# Minibinder mutations against a Nitrospirota tyrosine phosphatase domain protein

The starting design was a 63-residue minibinder that lay with its second and third helices against a tyrosine specific protein phosphatases domain-containing protein from Nitrospirota. Every structure and outcome here came from computation, not from an assay.

Target sequence, possibly one domain of the protein: MHFITDSLLVGNLEDAQKPPPFIHGMLIVAEEREVKPAPGFIHERVPLKEFGEADPLDVQKAIEWLERQPPSHQLMVCCRAGMGRSVSMVIAYLCCVKGMSYVDAVQLLKARRPGATPLPGLERTIKKVQQLRQARASQSHGHPQADEAGRNRAEGPDSR

Starting design: MKVEDMTADQFEQYLIELRKALGAEDTPQTRLLILAAKREHERSGGKLAKALVDFAVEFFKEQ

Modelled complex:
């Protein structure tokens, strides 16, 4: 396993089965194997192909799960070798959630995880995810609690 | 003093000395490991101190 930030690690499937004692949650992005964590252990699975472009919807699902975790939690993202799919989801998280440039995110990953090999087309995929997130934010912004002007919100304000 | 009774700062310093004793260099990975273990030691109220130290020993030996 390798530390990327003080709260995010990448690991292989062996690390996923026997996580470090400070890990609070785990994201498994390998499609070829299921991991059965201890009962009550926080985890999510977003299956990705080992060699190929990731679907922007799968990327959004993965980074949204990471984003929802408490900020005090330390998280590990795992695939078969901890070099491709897991690295790519952490890069996407750094870009889409933390606002890091793609170049800086890739440089950080390669410095912290020697042999890091982002999935093909990842920068292009991240741009699509950023557009998807922007579109959702614009739609949700139309129904914030704090403002309004002529909007009658009797029906389904909770859907925001 | 038992490791489980150390403050977060005492536990961090203990892990720094442990790293030195095991001959592991001061690198981004060893620094982040010490910070991760410090935070979990504090969060767990010292209940995970032994597990954290045992993991750190194996981690430093691989460095």
């Amino acid at each position: 396993m390798h530390f990327i930030t003080d709260s995010l690690l990448v690991g292989n499937l062996e690390d996923a089965q026997k996580p470090p004692p400070f890990i609070h949650g785990m994201l498994i992005v390998a499609e070829e194997r299921e991991v059965k964590p201890a009962p009550g252990f926080i985890h999510e699975r977003v299956p990705l192909k080992e060699f190929g472009e990731a679907d922007p919807l799968d990327v959004q699902k993965a980074i949204e799960w990471l984003e929802r975790q408490p900020p005090s939690h330390q998280l590990m993202v795992c695939c078969r070798a901890g070099m491709g799919r897991s690295v790519s989801m952490v890069i996407a998280y750094l870009c889409c959630v933390k606002g890091m440039s793609y170049v800086d995110a890739v440089q950080l990953l390669k410095a912290r995880r020697p042999g890091a090999t982002p999935l093909p087309g990842l920068e292009r995929t991240i741009k699509k995810v950023q557009q998807l997130r922007q579109a959702r934010a614009s739609q949700s912004h139309g129904h914030p609690q704090a403002d309004e002007a002529g909007r009658n919100r009797a029906e389904g304000p909770d859907s925001r | 003093m038992k490791v489980e009774d150390m403050t977060a700062d005492q536990f961090e310093q203990y892990l720094i000395e442990l790293r030195k004793a095991l001959g592991a260099e001061d690198t981004p990975q060893t620094r982040l490991l010490i910070l991760a273990a410090k935070r979990e030691h504090e969060r767990s109220g010292g209940k995970l101190a032994k597990a954290l130290v045992d993991f750190a020993v194996e981690f430093f030996k691989e460095q």

Binder Leu32, Leu33, Ala36 and Phe59 gathered around target Phe3, on a strand, while binder Leu52 and Phe55 met the target loop carrying Pro21 and Phe22. Binder Gln29 hydrogen-bonded to the backbone of target Phe3 and Arg112, binder Arg39 formed a salt bridge with target Asp6, and binder Glu40 and Arg43 hydrogen-bonded to target His24. Each design was compared with its parent, the best design up to that point, and all mutations were in the binder.

Design 1. Val3→Pro/Leu35→Val was predicted to bind more tightly than the starting design and became the parent. Neither position, one in a loop and one in helix 2, made steady contact with the target before or after, so the contacts did not explain the gain.

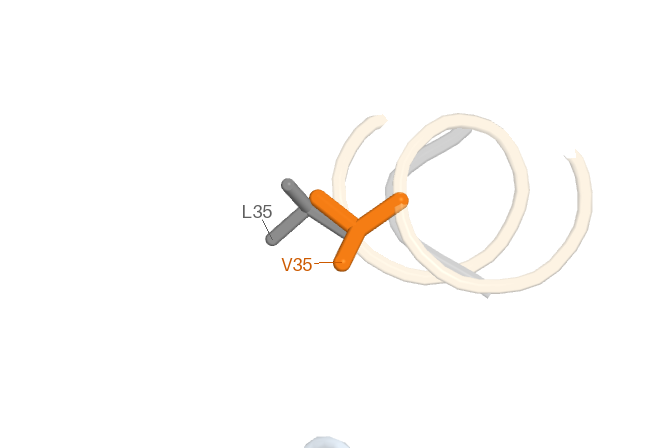
Leu35→Val, with no target residue near enough to draw; close-ups show old side chains gray, new ones orange and target residues blue. In every panel, a dashed line is a polar contact in that particular model; only those that persist from model to model count as bonds in the text.

Design 2. Gln29→Leu/Arg43→Asn/Phe59→Met ranked far lower, and no reliable pose emerged. Leucine could not reproduce the hydrogen bonds from Gln29 to the target backbone. Asparagine shortened a side chain that, in this parent, lay against target His24 and bonded to His73, and methionine removed a ring from target Met1 and Phe3. Any of these could have contributed.

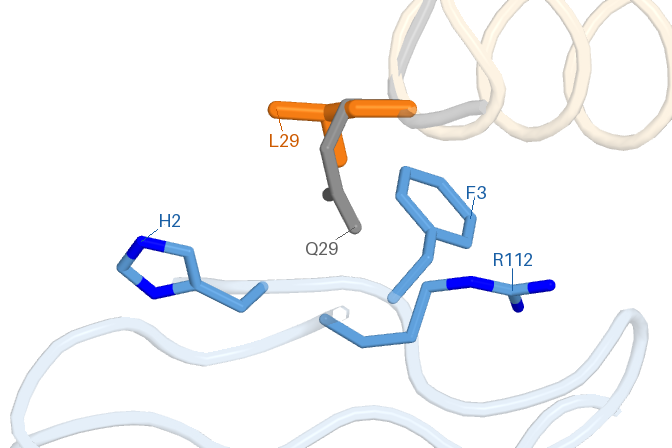
Gln29→Leu laid onto the parent's pose, with target His2, Phe3 and Arg112.

Design 3. Ala36→Pro/Glu40→Arg was predicted to be severely damaging, leaving the binder's placement uncertain. Ala36 had nestled against target Phe3 and Phe22, and proline there probably distorted helix 2. Arginine also reversed the charge of a residue that had touched target Phe22 and hydrogen-bonded to His24.

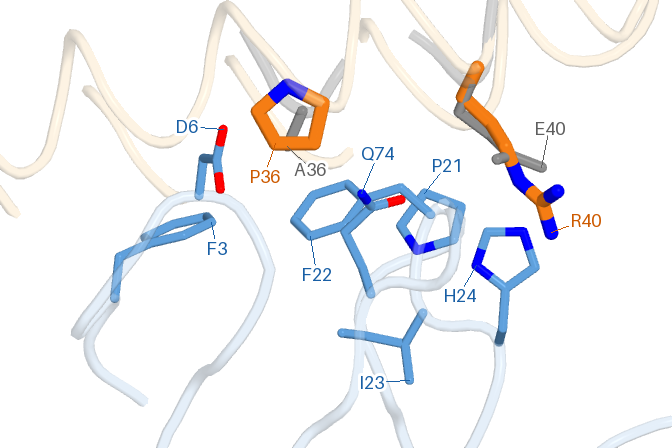
Ala36→Pro/Glu40→Arg near target Phe3, Asp6, Phe22 and His24.

Design 4. With Pro28→Met/Arg39→Met, predicted affinity fell. Met28 rested on target Arg112, which proline had only grazed, but Gln29 lost its bond to that residue's backbone. Uncharged Met39 gave up both the salt bridge and the backbone hydrogen bond to target Asp6. The polar losses plausibly outweighed the added packing.

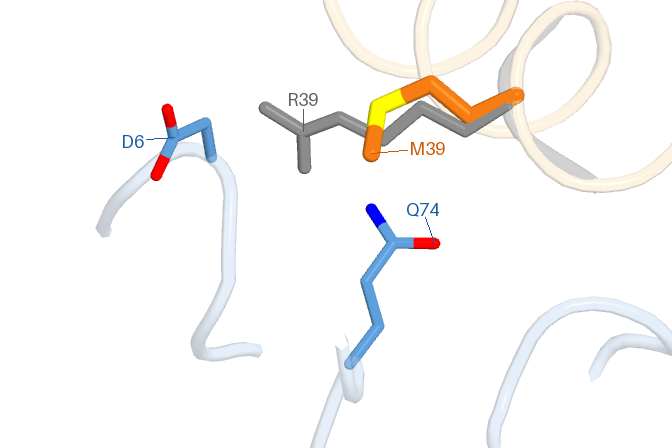
Arg39→Met beside target Asp6 and Gln74.

Design 5. Gln29→Met/Arg39→Gln/Phe55→Arg was computed to be highly unfavorable and gave no dependable complex. It removed the amide that bonded to the target backbone and the charge that paired with target Asp6. It also put a charged group where the helix 3 ring had covered target Met1, Pro20, Pro21 and Phe22, probably a poor match for that nonpolar patch.

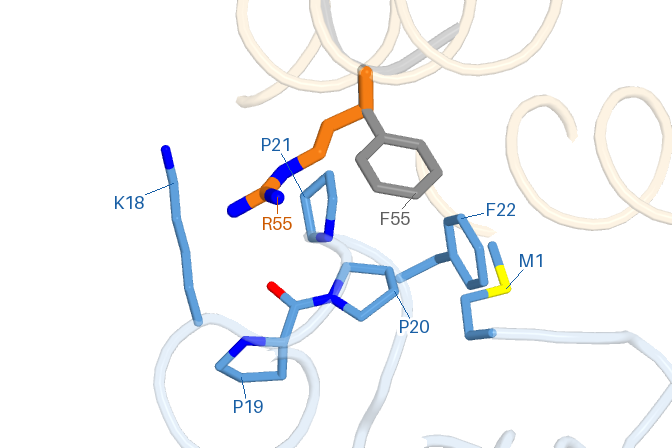
Phe55→Arg laid onto the parent's pose, with target Met1 and Lys18 through Phe22.

Design 6. Arg43→Asn/Phe55→Val was predicted to bind much more weakly, with an unresolved pose. Valine kept position 55 hydrophobic but was probably too small to span target Met1 and the proline loop. Asparagine may also have fallen short of target His24 and His73.

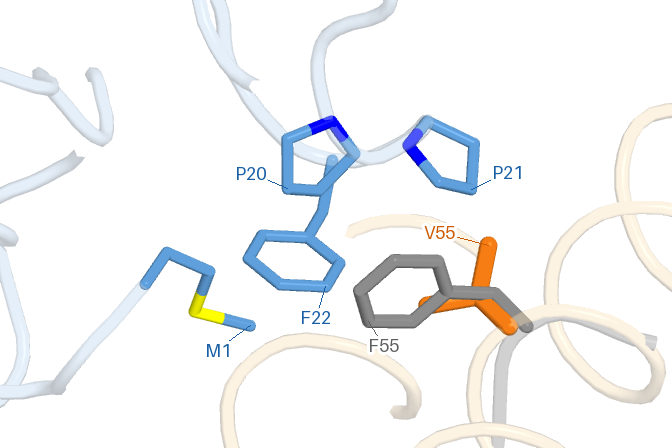
Phe55→Val laid onto the parent's pose, with target Met1, Pro20, Pro21 and Phe22.

Design 7. Glu40→Gln/Arg43→Leu ranked lower. Gln40 kept glutamate's contacts with target Phe22 and His24 and added a hydrogen bond to the backbone of target Pro21. Leu43, however, lost the bond to target His73 and only brushed His24. That suggested this polar edge suited a long hydrogen-bond donor, although losing the charge at 40 may also have mattered.

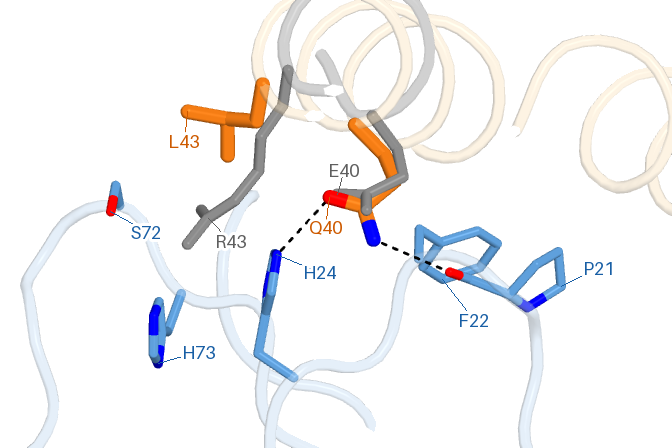
Glu40→Gln/Arg43→Leu near target Pro21, Phe22, His24 and His73.

Design 8. Predicted affinity fell steeply with Gln29→Arg/Leu48→Ile. Arg29 traded glutamine's packing on target His2 and Phe3, and both its backbone bonds, for a bond to the backbone of target Met1. Elsewhere, Ile48 settled onto target Pro21, Leu32 reached target Arg112, and the backbone of Ala36 bonded to target Gln74. These additions apparently could not replace glutamine's fit against the strand.

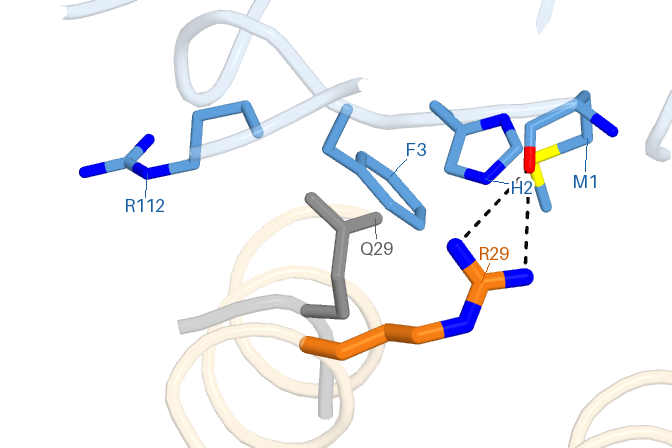
Gln29→Arg with target Met1, His2, Phe3 and Arg112.

Design 9. Leu32→Glu/Arg39→Leu was predicted to be very damaging, and the binder found no convincing position. Leu32 had lain against target Phe3 and Asp6. The pair brought a negative charge close to that aspartate while removing its positive partner, a likely source of repulsion.

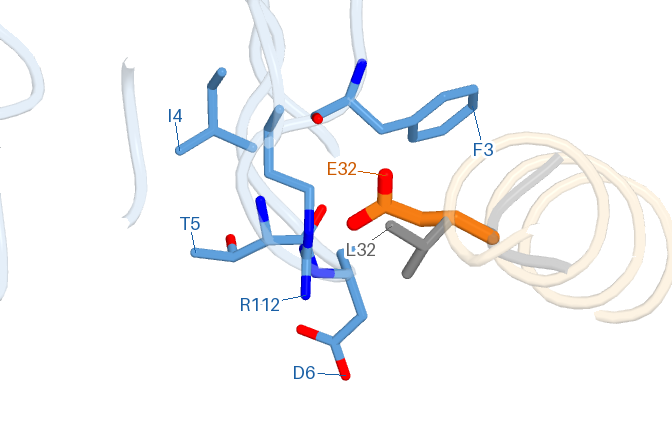
Leu32→Glu laid onto the parent's pose, with target Phe3 through Asp6 and Arg112.

Design 10. Ala36→Ser/Leu48→Phe was computed to be unfavorable. Ser36 stayed against target Phe3 and Phe22 and added hydrogen bonds to target Gln74 and the Asp6 backbone, while Phe48 lost leucine's marginal touch on target Pro21. The contacts did not readily explain the decline, though burying a hydroxyl beside two aromatic rings can cost more than its bonds return.

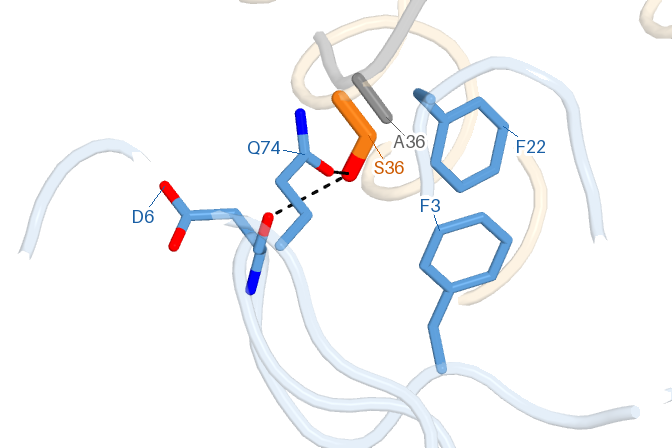
Ala36→Ser among target Phe3, Asp6, Phe22 and Gln74.

Design 11. Leu32→Pro/Phe55→Trp ranked far below the parent. Both new side chains touched the same target residues as before, but Ala36 came off target Phe3 and Gln29 lost its bond to the Arg112 backbone of the target. Proline may have bent helix 2, or the larger tryptophan may have shifted the binder.

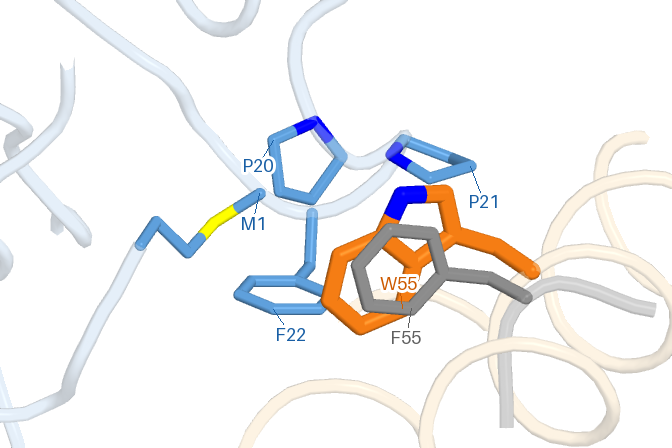
Phe55→Trp against target Met1, Pro20, Pro21 and Phe22.

Design 12. For Gln29→Asn/Leu32→Ile/Arg43→Val, predicted affinity dropped sharply and no trustworthy pose remained. Asparagine kept the amide but had less reach toward the target backbone. Isoleucine changed the shape presented to target Phe3, and valine could not bond to target His73. Both branch close to the backbone, which may also have weakened helix 2.

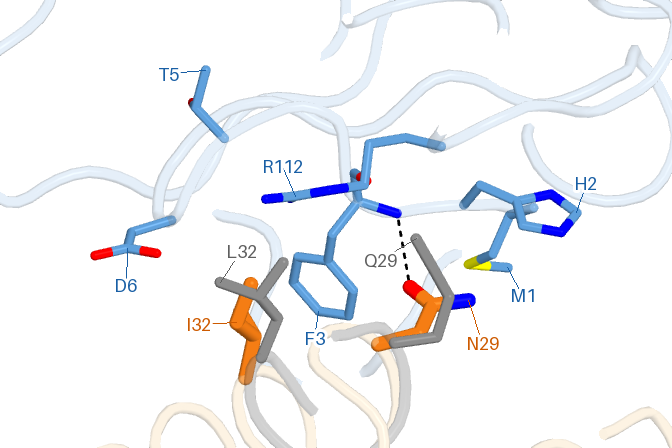
Gln29→Asn/Leu32→Ile near target His2, Phe3, Asp6 and Arg112.

Design 13. Leu52→His/Phe55→Leu was computed to be strongly unfavorable, with the binding mode left in doubt. Both parent residues had covered target Pro21 and Phe22 from helix 3. A more polar group at 52 and a smaller, nonaromatic one at 55 probably matched those rings less well.

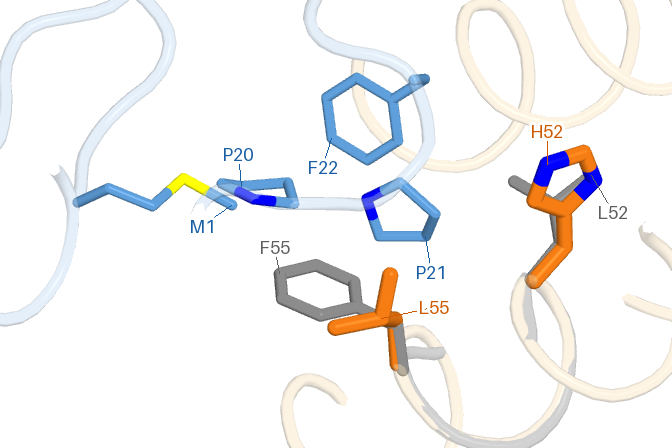
Leu52→His/Phe55→Leu laid onto the parent's pose, with target Met1, Pro20, Pro21 and Phe22.

Design 14. Leu32→Ala/Leu33→Lys/Leu52→Phe was predicted to bind far more weakly and could not be placed with confidence. Alanine took away much of the surface facing target Phe3, and lysine brought a charge to the site between target Phe3 and Phe22. Either could have disrupted the hydrophobic center, so the effect of Phe52 by the proline loop remained unknown.

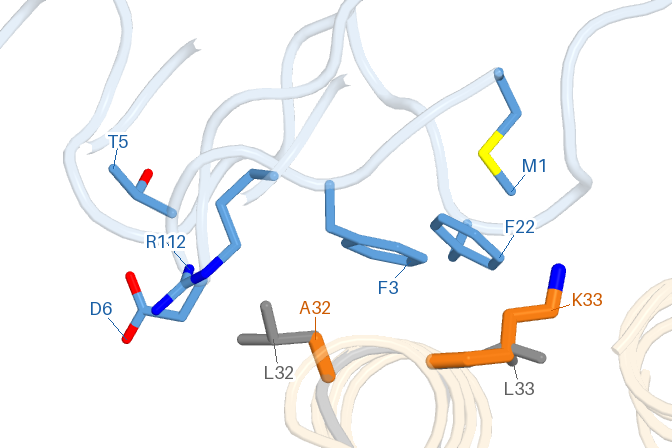
Leu32→Ala/Leu33→Lys laid onto the parent's pose, near target Phe3, Asp6 and Phe22.

Design 15. Gln29→Leu/Arg43→Tyr ranked much lower, without a credible pose. As in design 2, leucine offered no side-chain hydrogen bonds to the target strand. Tyrosine also replaced the flexible, charged arginine beside target His24 and His73, so neither design isolated the cost of Leu29.

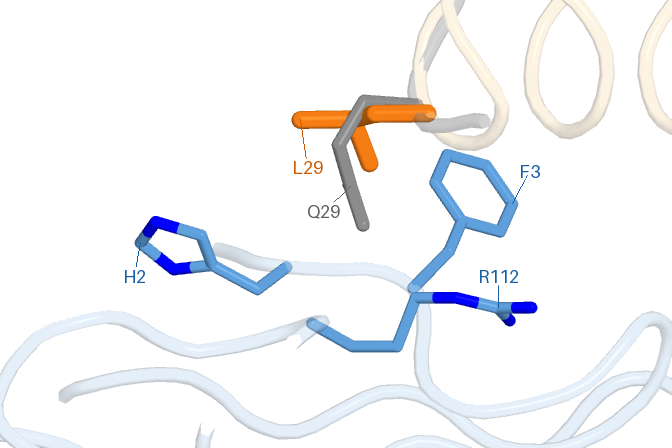
Gln29→Leu laid onto the parent's pose, beside target His2, Phe3 and Arg112.

Design 16. Pro28→Val/Leu32→Phe/Leu33→Phe was predicted to be advantageous and became the new parent. Both phenylalanines kept the leucines' contacts, with Phe32 extending to target Thr5 and Phe33 to target Met1. Val28 leaned on target Arg112, and Phe55 reached target Pro19. Gln29 lost its bond to target Arg112, Arg43 its packing on target His24, and Leu52 its contact with target Phe22. Broader nonpolar coverage around target Phe3 probably outweighed those losses, though no single mutation could be credited.

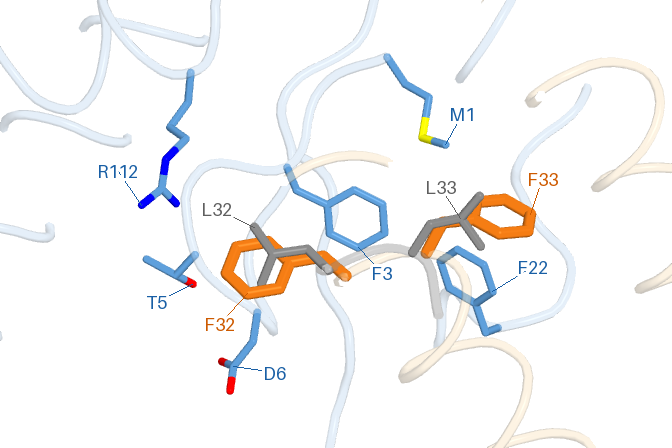
Leu32→Phe/Leu33→Phe with target Met1, Phe3, Thr5, Asp6, Phe22 and Arg112.

Design 17. Gln29→Val/Ala36→Val/Phe55→His was predicted to be highly damaging relative to the new parent, and its pose was unreliable. Val29 could not make the remaining bond to the backbone of target Phe3, and Val36 may have crowded target Phe3 and Phe22. His55 offered a smaller, more polar ring to target Met1 and Pro19 through Pro21.

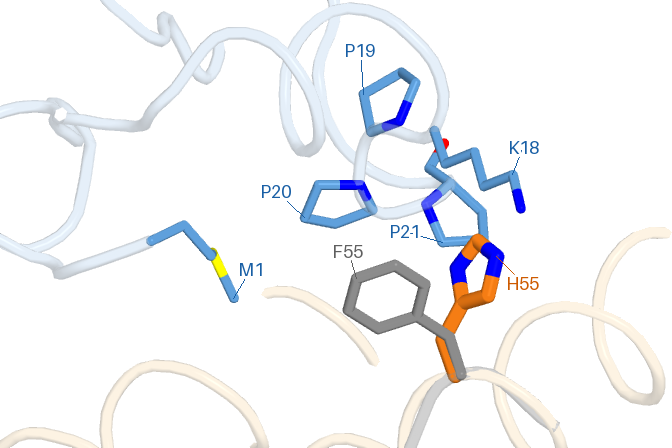
Phe55→His laid onto the parent's pose, with target Met1 and Lys18 through Pro21.

Design 18. Phe33→Ile/Arg43→Glu/Ala51→Met lowered predicted affinity greatly. Ile33 still touched target Phe3 and Phe22 but not Met1, and Glu43 lost the hydrogen bond to target His24. Met51, like alanine, lay on target Pro21. Phe55 shifted from target Pro19 to Phe22, and Arg39 gained a bond to the backbone of target Ser72. The losses at 33 and 43 were the likeliest causes.

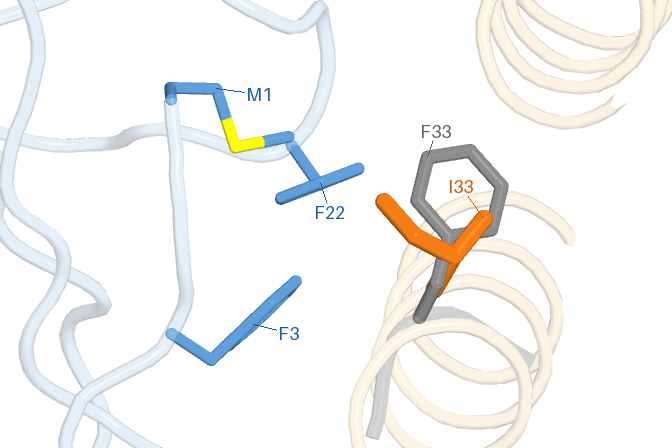
Phe33→Ile with target Met1, Phe3 and Phe22.

Design 19. Gln29→His/Ala51→Arg/Leu52→Gly ranked far lower. His29 stayed on target His2 but left Phe3, packing against target Arg112 and bonding to its backbone instead. Arg51 and Gly52 barely reached target Pro21, and Glu40 lost its bond to target His24. The binder appeared to loosen at both the strand and the proline loop, and glycine may have destabilized helix 3.

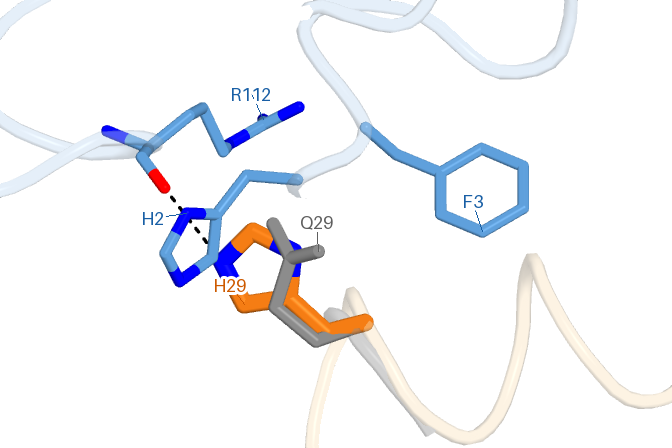
Gln29→His with target His2, Phe3 and Arg112.

Design 16 was the best overall, carrying Val3→Pro/Pro28→Val/Leu32→Phe/Leu33→Phe/Leu35→Val. It was predicted to bind far more tightly than the starting design, with a confidently modelled interface.

Final design: MKPEDMTADQFEQYLIELRKALGAEDTVQTRFFIVAAKREHERSGGKLAKALVDFAVEFFKEQ

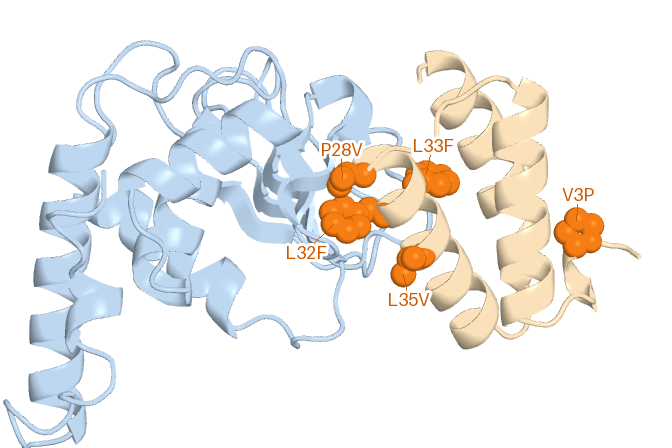
The whole final complex, with the target pale blue, the binder pale orange and the side chains that differ from the start as orange spheres.

The predictions favored broad nonpolar coverage of target Met1, Phe3, Phe22 and the neighboring prolines. On binder helix 2, that meant phenylalanines at 32 and 33, accompanied by valine at 28 against target Arg112, and a small alanine at 36. On helix 3, it meant Phe55 across the proline loop, Ala51 and Leu52 on target Pro21, and Phe59 on target Met1.

Around that center, the predictions favored Gln29 bonding to the backbone of target Phe3, and Glu40 and Arg43 bonding to target His24. Every design that replaced Gln29, Arg43 or Phe55 ranked lower, though always with other mutations present. The same held for Arg39, although its salt bridge to target Asp6 was not among the final contacts. The modelled results argued against prolines within helix 2, charged or smaller side chains on the hydrophobic patch, acidic groups near target Asp6, and counting on extra hydrogen bonds alone to improve a design.